Substitutions in a minibinder against a bacterial response regulatory domain

The target is a bacterial response regulatory domain-containing protein.

Target sequence: MTDETIILIAEDDFGHYALVKKNLWRSCVYSDILHFKDGQEILDFVFMRNSAGVRRQPNASYVLLLDIRMPKVDGVEVLTQIKQDKDLKNMPVIILTTTDDPQEVQRCYERGANLYITKPTDYNAFMDTVERLGHFLSIQSVKVPRVPMASEMAGISG

Starting binder sequence: MSEEKRRELAEEILKEVKKYGIEDDESAELFGYMFLVNKGLSEEEIEKILKIFMKLFKEDKARR

A model of the two together, with the target as the first chain:
Amino acid sequence: MTDETIILIAEDDFGHYALVKKNLWRSCVYSDILHFKDGQEILDFVFMRNSAGVRRQPNASYVLLLDIRMPKVDGVEVLTQIKQDKDLKNMPVIILTTTDDPQEVQRCYERGANLYITKPTDYNAFMDTVERLGHFLSIQSVKVPRVPMASEMAGISG
Amino acid sequence: MSEEKRRELAEEILKEVKKYGIEDDESAELFGYMFLVNKGLSEEEIEKILKIFMKLFKEDKARR
Repeated sequence: MTDETIILIAEDDFGHYALVKKNLWRSCVYSDILHFKDGQEILDFVFMRNSAGVRRQPNASYVLLLDIRMPKVDGVEVLTQIKQDKDLKNMPVIILTTTDDPQEVQRCYERGANLYITKPTDYNAFMDTVERLGHFLSIQSVKVPRVPMASEMAGISG
Repeated sequence: MSEEKRRELAEEILKEVKKYGIEDDESAELFGYMFLVNKGLSEEEIEKILKIFMKLFKEDKARR
């Protein structure tokens, strides 16, 4: 029985993505890490609209690290769509972005964000933050809700 | 650090989670953990404070 949590990273800046991925791996996160370069790609994945790409796994647990500022569909819209969906709303969404504007923070929590993290401007602080987040996620992975598949797959399969 | 300080931090976390309307246990624990990381605390101290915080959080939620 797998109890692995799959980490989804929606981030258009490849440098930030690479740093997040590297430091999650350093924190002994053994899960797969999937990268999405914009809001449309992450929405297509979680709503299973990309039949040619990587598919969501049955009964897997997912955690999304979501940047707000992305092309096509911004992160607030991604957050909103995920949290309004009856099957996806329990998937943890952690905002990891550059702004600490209190109104933006409050808005994200109102839309159901599970945590809002402002990326530290200091490189070492940023890496430490991601490493410690990864540590927490690795020890809490059994508590992350699994995303339902059965009723949606029956309706989707042709 | 003293037990009094640990409780003060746990109460500060409780105030913040209530401010943002965080109600599920898993999100509250994650919030508290990262709050304490941002204070520069060691994993050992974080564990002790989180235990206090989670007790306060669950008790507060039960009263509502």

All structures and outcomes described here are computed predictions, and none has been measured in an experiment.

(1) The binder mutant Y20→W/E29→I/L30→Y/L41→V scores far below the starting design, which remains the parent sequence. In the parent, Y20 of helix 1 rests against target V105, Q106 and Y109, while L30 of helix 2 sits among target I94, L115 and F136. Both receive larger rings that may not fit, and isoleucine cannot keep the salt bridge from E29 to target K143. The mutant cannot be placed reliably on the target, so these explanations are inferences.

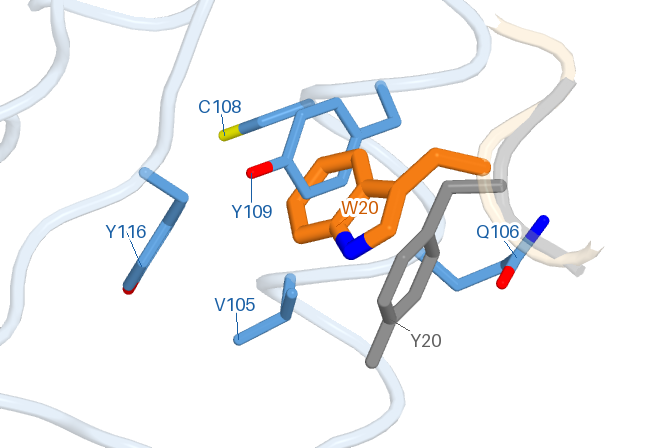
Y20→W near target V105, Q106 and Y109, with the mutant laid onto the parent's pose, the old side chain in gray, the new one in orange and target residues in blue. Dashes in these pictures mark polar contacts in a single prediction; a bond that most other predictions lack is treated as absent in the text.

(2) L30→I/Y33→M, both in helix 2, also scores far below the parent sequence. Binder Y33 lies against target R132 and F136 and hydrogen-bonds to the R132 backbone. Methionine has neither its ring nor its hydroxyl, and isoleucine at position 30 branches closer to the helix than leucine does. Either change could explain why no dependable binding mode emerges.

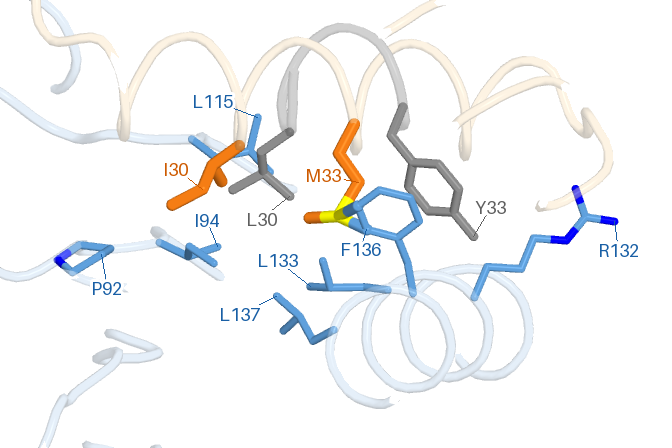
L30→I/Y33→M beside target I94, L115, R132 and F136.

(3) With Y20→R/E29→G/V37→R/L41→V, the design falls far below the parent sequence. Target R132 normally contacts binder V37 in helix 2 and hydrogen-bonds to the backbone of L41 in the following loop. An arginine at position 37 would bring like charges together, and glycine at 29 may loosen the helix, although the mutant's placement is too uncertain to confirm either effect.

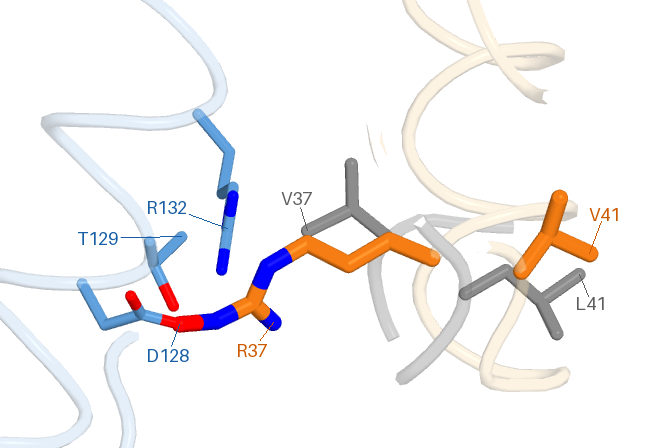
V37→R/L41→V with target D128, T129 and R132.

(4) E29→A/L41→Y scores below the parent sequence. Binder Y41 keeps the hydrogen bond to target R132, as expected for a bond made through the backbone. A29 loses the salt bridge to target K143 and only grazes F136, which the longer glutamate leaned on. Reduced contact at position 29 is the likelier cause, though the two substitutions are not tested apart.

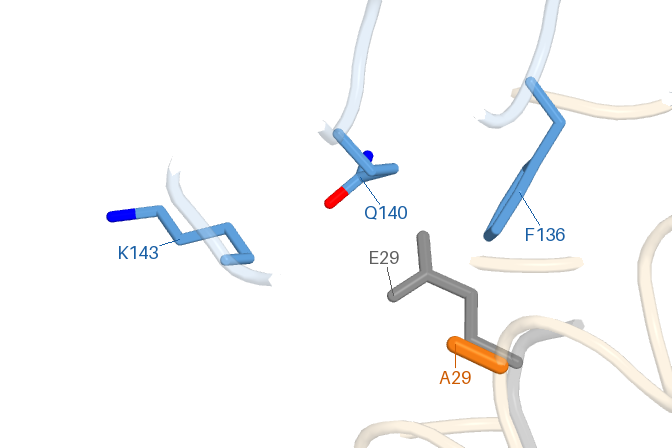
E29→A alongside target F136, Q140 and K143.

(5) The helix 2 pair E26→V/L30→R lands far below the parent sequence. Binder E26 has only marginal contact with target K143, whereas L30 occupies the hydrophobic patch formed by target I94, L115 and F136. Burying a charged arginine there would be costly, which plausibly accounts for the absence of a well-defined complex.

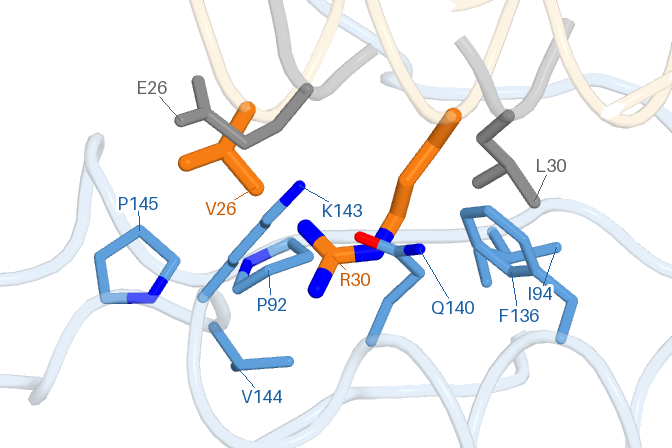
E26→V/L30→R near target I94, F136 and K143.

(6) Y20→S/L41→E/E43→W/I46→W scores far below the parent sequence. Serine removes the ring that meets target V105, Q106 and Y109. In helix 3, one tryptophan replaces the glutamate that pairs with target R132, and another adds bulk where I46 just reaches that arginine. Both ends of the interface are altered and no reliable arrangement is predicted, so the loss cannot be assigned to one site.

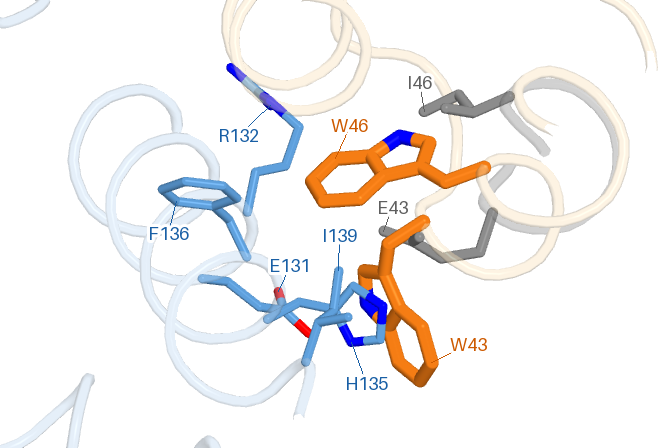
E43→W/I46→W with target R132, H135 and I139.

(7) Substituting K19→T/Y33→W puts the mutant far below the parent sequence. Binder K19, in helix 1, only brushes target Q106, which makes position 33 the stronger suspect. Tryptophan is aromatic, but it is wider than tyrosine and holds its hydrogen-bond donor elsewhere, so it may be unable to reach the target R132 backbone. The mutant's own contacts are unresolved.

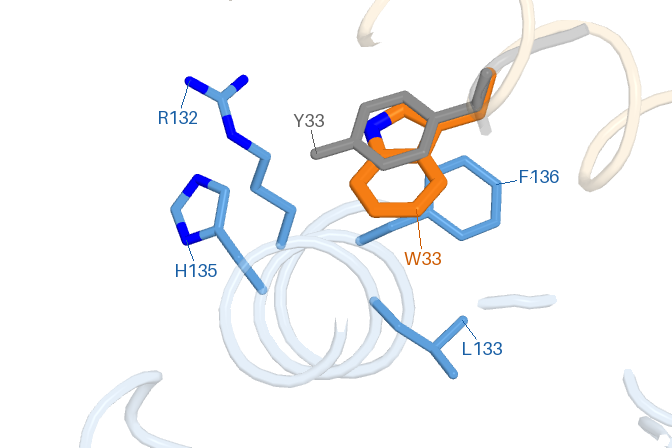
Y33→W next to target R132, L133, H135 and F136.

(8) E26→N/S27→N/L30→M/I52→V scores far above the parent sequence, and all four substitutions are carried forward. Binder N27 keeps the hydrogen bond that serine made to target N114 and now also lies against that residue. M30 retains the contacts with target I94, L115 and F136 and adds N114, perhaps because its flexible, unbranched chain follows the surface more closely. N26 still only skims target K143, and position 52 in helix 3 has no lasting target contact before or after. The contacts point to positions 27 and 30, but no single substitution is isolated.

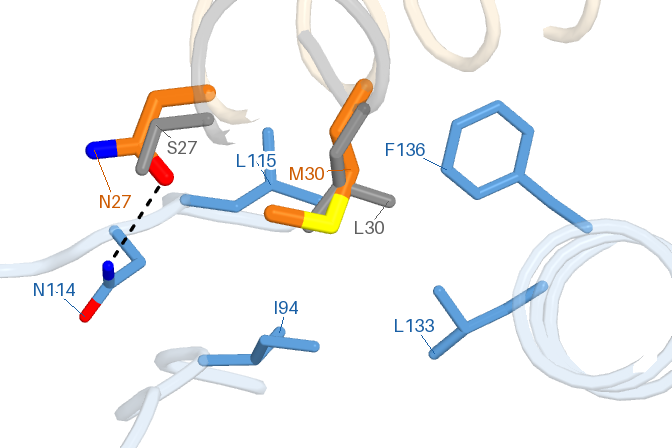
S27→N/L30→M with target I94, N114, L115 and F136.

(9) Against the new parent sequence, K19→R/N27→H scores far below. The change at position 19 preserves the charge at a peripheral site. Histidine, however, replaces the compact amide that both touches and hydrogen-bonds to target N114, and its ring may not reproduce that geometry. No trustworthy model of the complex is available to check this.

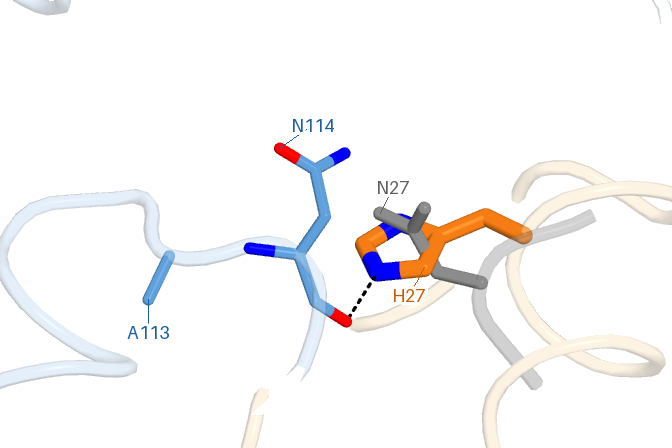
N27→H beside target A113 and N114.

(10) E29→T/V37→D/S42→W/E43→Q comes out far below the parent sequence. In this parent, binder E29 contacts target F136 and hydrogen-bonds to Q140, while V37, E43 and, faintly, loop residue S42 meet target R132. Glutamine removes the charge needed for the E43 salt bridge. Aspartate at 37 might seem a replacement partner for the arginine, but it gives up nonpolar contact and, like threonine, is a poor helix former. The mutant has no settled position, leaving these effects inseparable.

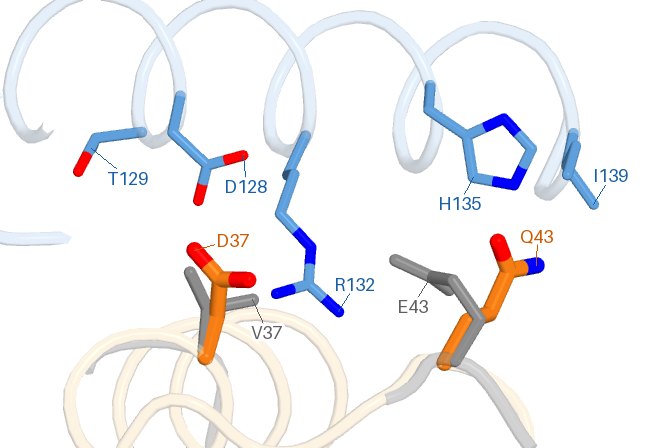
V37→D/E43→Q near target D128, R132 and H135, with the mutant laid onto the parent's pose.

(11) E29→L/N38→Q scores above the parent sequence and replaces it. Binder L29 gives up the hydrogen bond to target Q140 but stays against F136, offering the ring a wholly nonpolar partner. Farther along helix 2, N38 scarcely reached target T129, whereas Q38, longer by one methylene, hydrogen-bonds to the backbone of target T118. Either substitution, or both, could supply the gain.

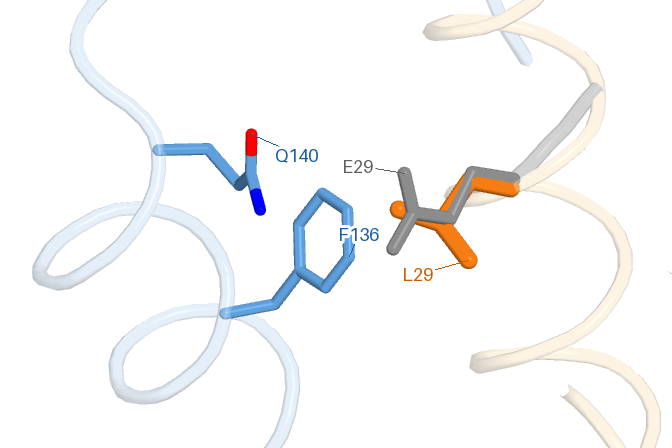
E29→L with target F136 and Q140.

(12) M30→L/V37→L drops far below the parent sequence. Leucine at position 30 was compatible with a defined complex in the starting design, though it lacked methionine's contact with target N114, so the reversion alone may not explain why none is found here. Enlarging binder V37 could also crowd target R132. Even conservative hydrophobic exchanges can be poorly tolerated on this face of helix 2.

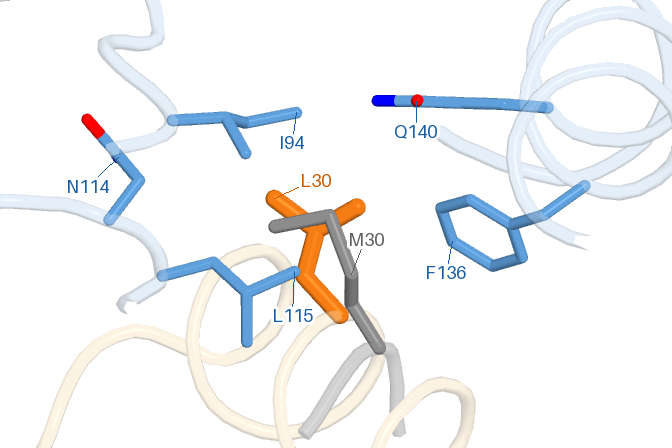
M30→L among target I94, N114, L115 and F136.

(13) The mutant M30→Q/Q38→D likewise scores far below the parent sequence. Glutamine is about as long as methionine but would bring a polar amide against target I94, L115 and F136. Aspartate at binder position 38 is shorter than glutamine and has no side-chain donor for the target T118 backbone. Both are plausible liabilities, although the prediction yields no usable contacts.

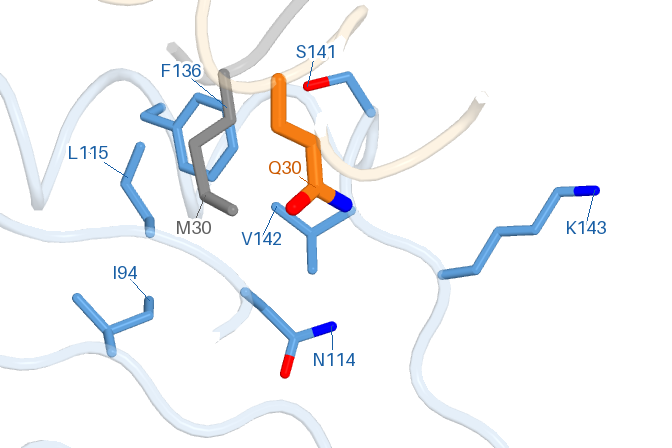
M30→Q near target I94, N114, L115 and F136.

(14) I22→V/F31→S scores below the parent sequence. In the loop after helix 1, binder V22 still meets target Y109, as isoleucine did. In helix 2, the F31 ring covered target Y109 and L115, whereas S31 makes only glancing contact with them and with N114. The lost aromatic packing probably explains the decline.

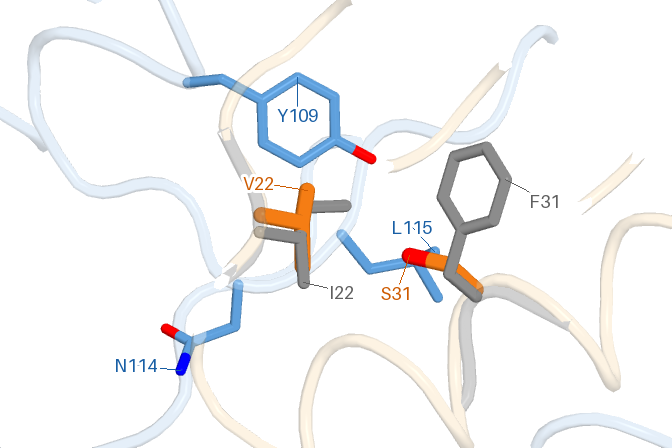
I22→V/F31→S with target Y109, N114 and L115.

(15) With L29→I/Y33→K, the mutant scores far below the parent sequence. Binder I29 no longer holds contact with target F136. K33 still touches F136 but leaves R132 for target S141, hydrogen-bonding to its backbone. The binder shifts: M30 trades target I94 for P92, M34 trades I117 for R132 and F136, and N27 loses its packing against N114. The new contacts evidently do not compensate, suggesting that L29 and Y33 help hold helix 2 in register.

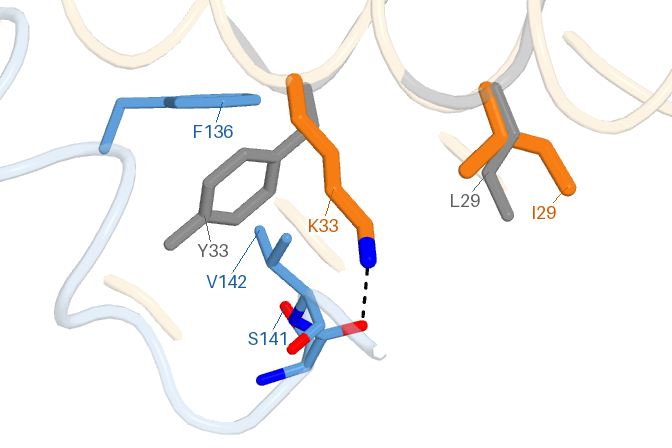
L29→I/Y33→K near target F136, S141 and V142, with the parent binder laid onto the mutant's pose.

(16) N27→Q/M34→W/L41→W/E43→Q ranks far below the parent sequence. Binder M34 sits among target L115, I117, T129 and L133, while the bulkier W34 loses T129 and reaches R132 and F136 in a displaced complex. Q27 hydrogen-bonds to the backbones of target Y109 and A113 instead of to N114. Target R132 loses its hydrogen bonds with binder positions 33 and 41 and its salt bridge with position 43, where glutamine now rests on target I139. Binder L29 and F31 also part from F136 and L115, respectively. Extra contacts at one large side chain appear to be outweighed by losses across the interface.

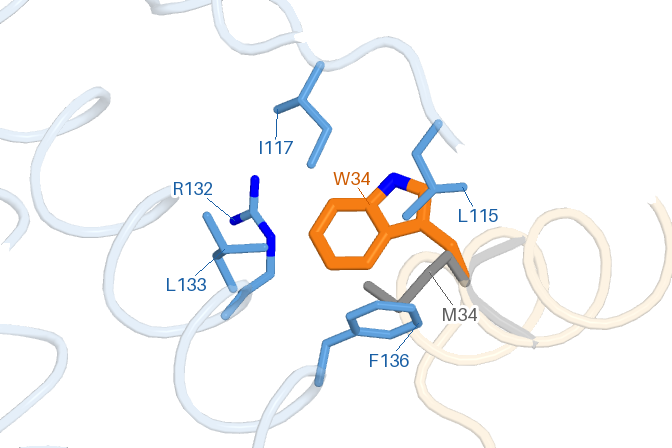
M34→W with target L115, I117, R132, L133 and F136, with the parent binder laid onto the mutant's pose.

(17) I22→S/N26→Q/N27→H/L29→V scores far below the parent sequence. Serine removes the hydrophobic side chain that meets target Y109, histidine again replaces the amide facing N114, and valine may be too short for F136. Binder N26 hardly reaches target Q140, so its replacement may matter less. Without a credible docked structure, the individual contributions remain unknown.

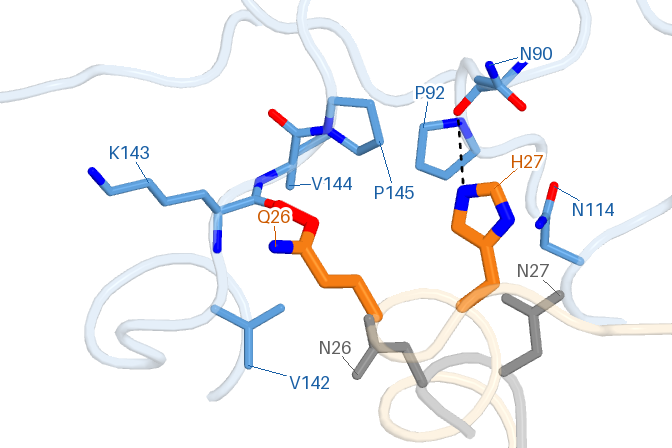
N26→Q/N27→H near target P92, N114 and K143.

The best design overall is mutant 11, which scores far above the starting design and has a confidently predicted interface. It carries E26→N/S27→N/E29→L/L30→M/N38→Q/I52→V.

Final binder sequence: MSEEKRRELAEEILKEVKKYGIEDDNNALMFGYMFLVQKGLSEEEIEKILKVFMKLFKEDKARR

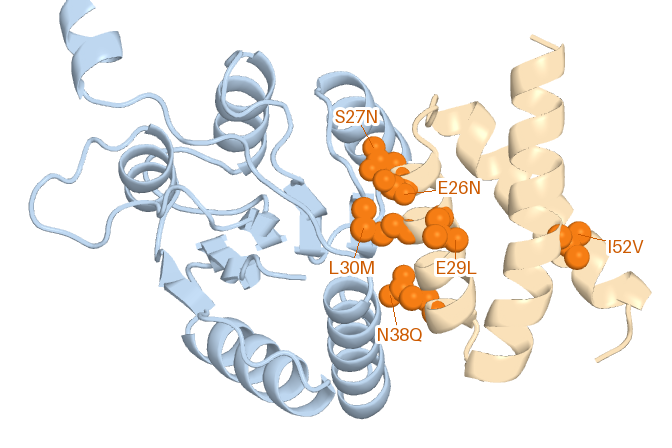
The whole final complex, with the target in pale blue, the binder in pale orange and side chains that differ from the start as orange spheres.

The predictions favor a binder whose helix 2 lays a closely fitted hydrophobic face on the target. Binder M30 covers target I94, N114, L115 and F136, M34 covers L115, I117, T129 and L133, L29 meets F136, and the F31 ring spans Y109 and L115. Binder Y20 and I22 extend this surface around target Y109. The favored polar partners are an asparagine at position 27 for target N114 and a glutamine at 38 for the T118 backbone. Target R132 is held by a tyrosine at 33, a small hydrophobic valine at 37, the backbone of residue 41 and an acidic side chain at 43.

The predictions disfavor charged or polar residues at binder position 30, a small polar residue at 31, histidine at 27, any tested replacement of Y33, added bulk at 34 or 37, and loss of the charge at 43. Because every mutant combines substitutions, each of these preferences is an inference from contacts and grouped outcomes.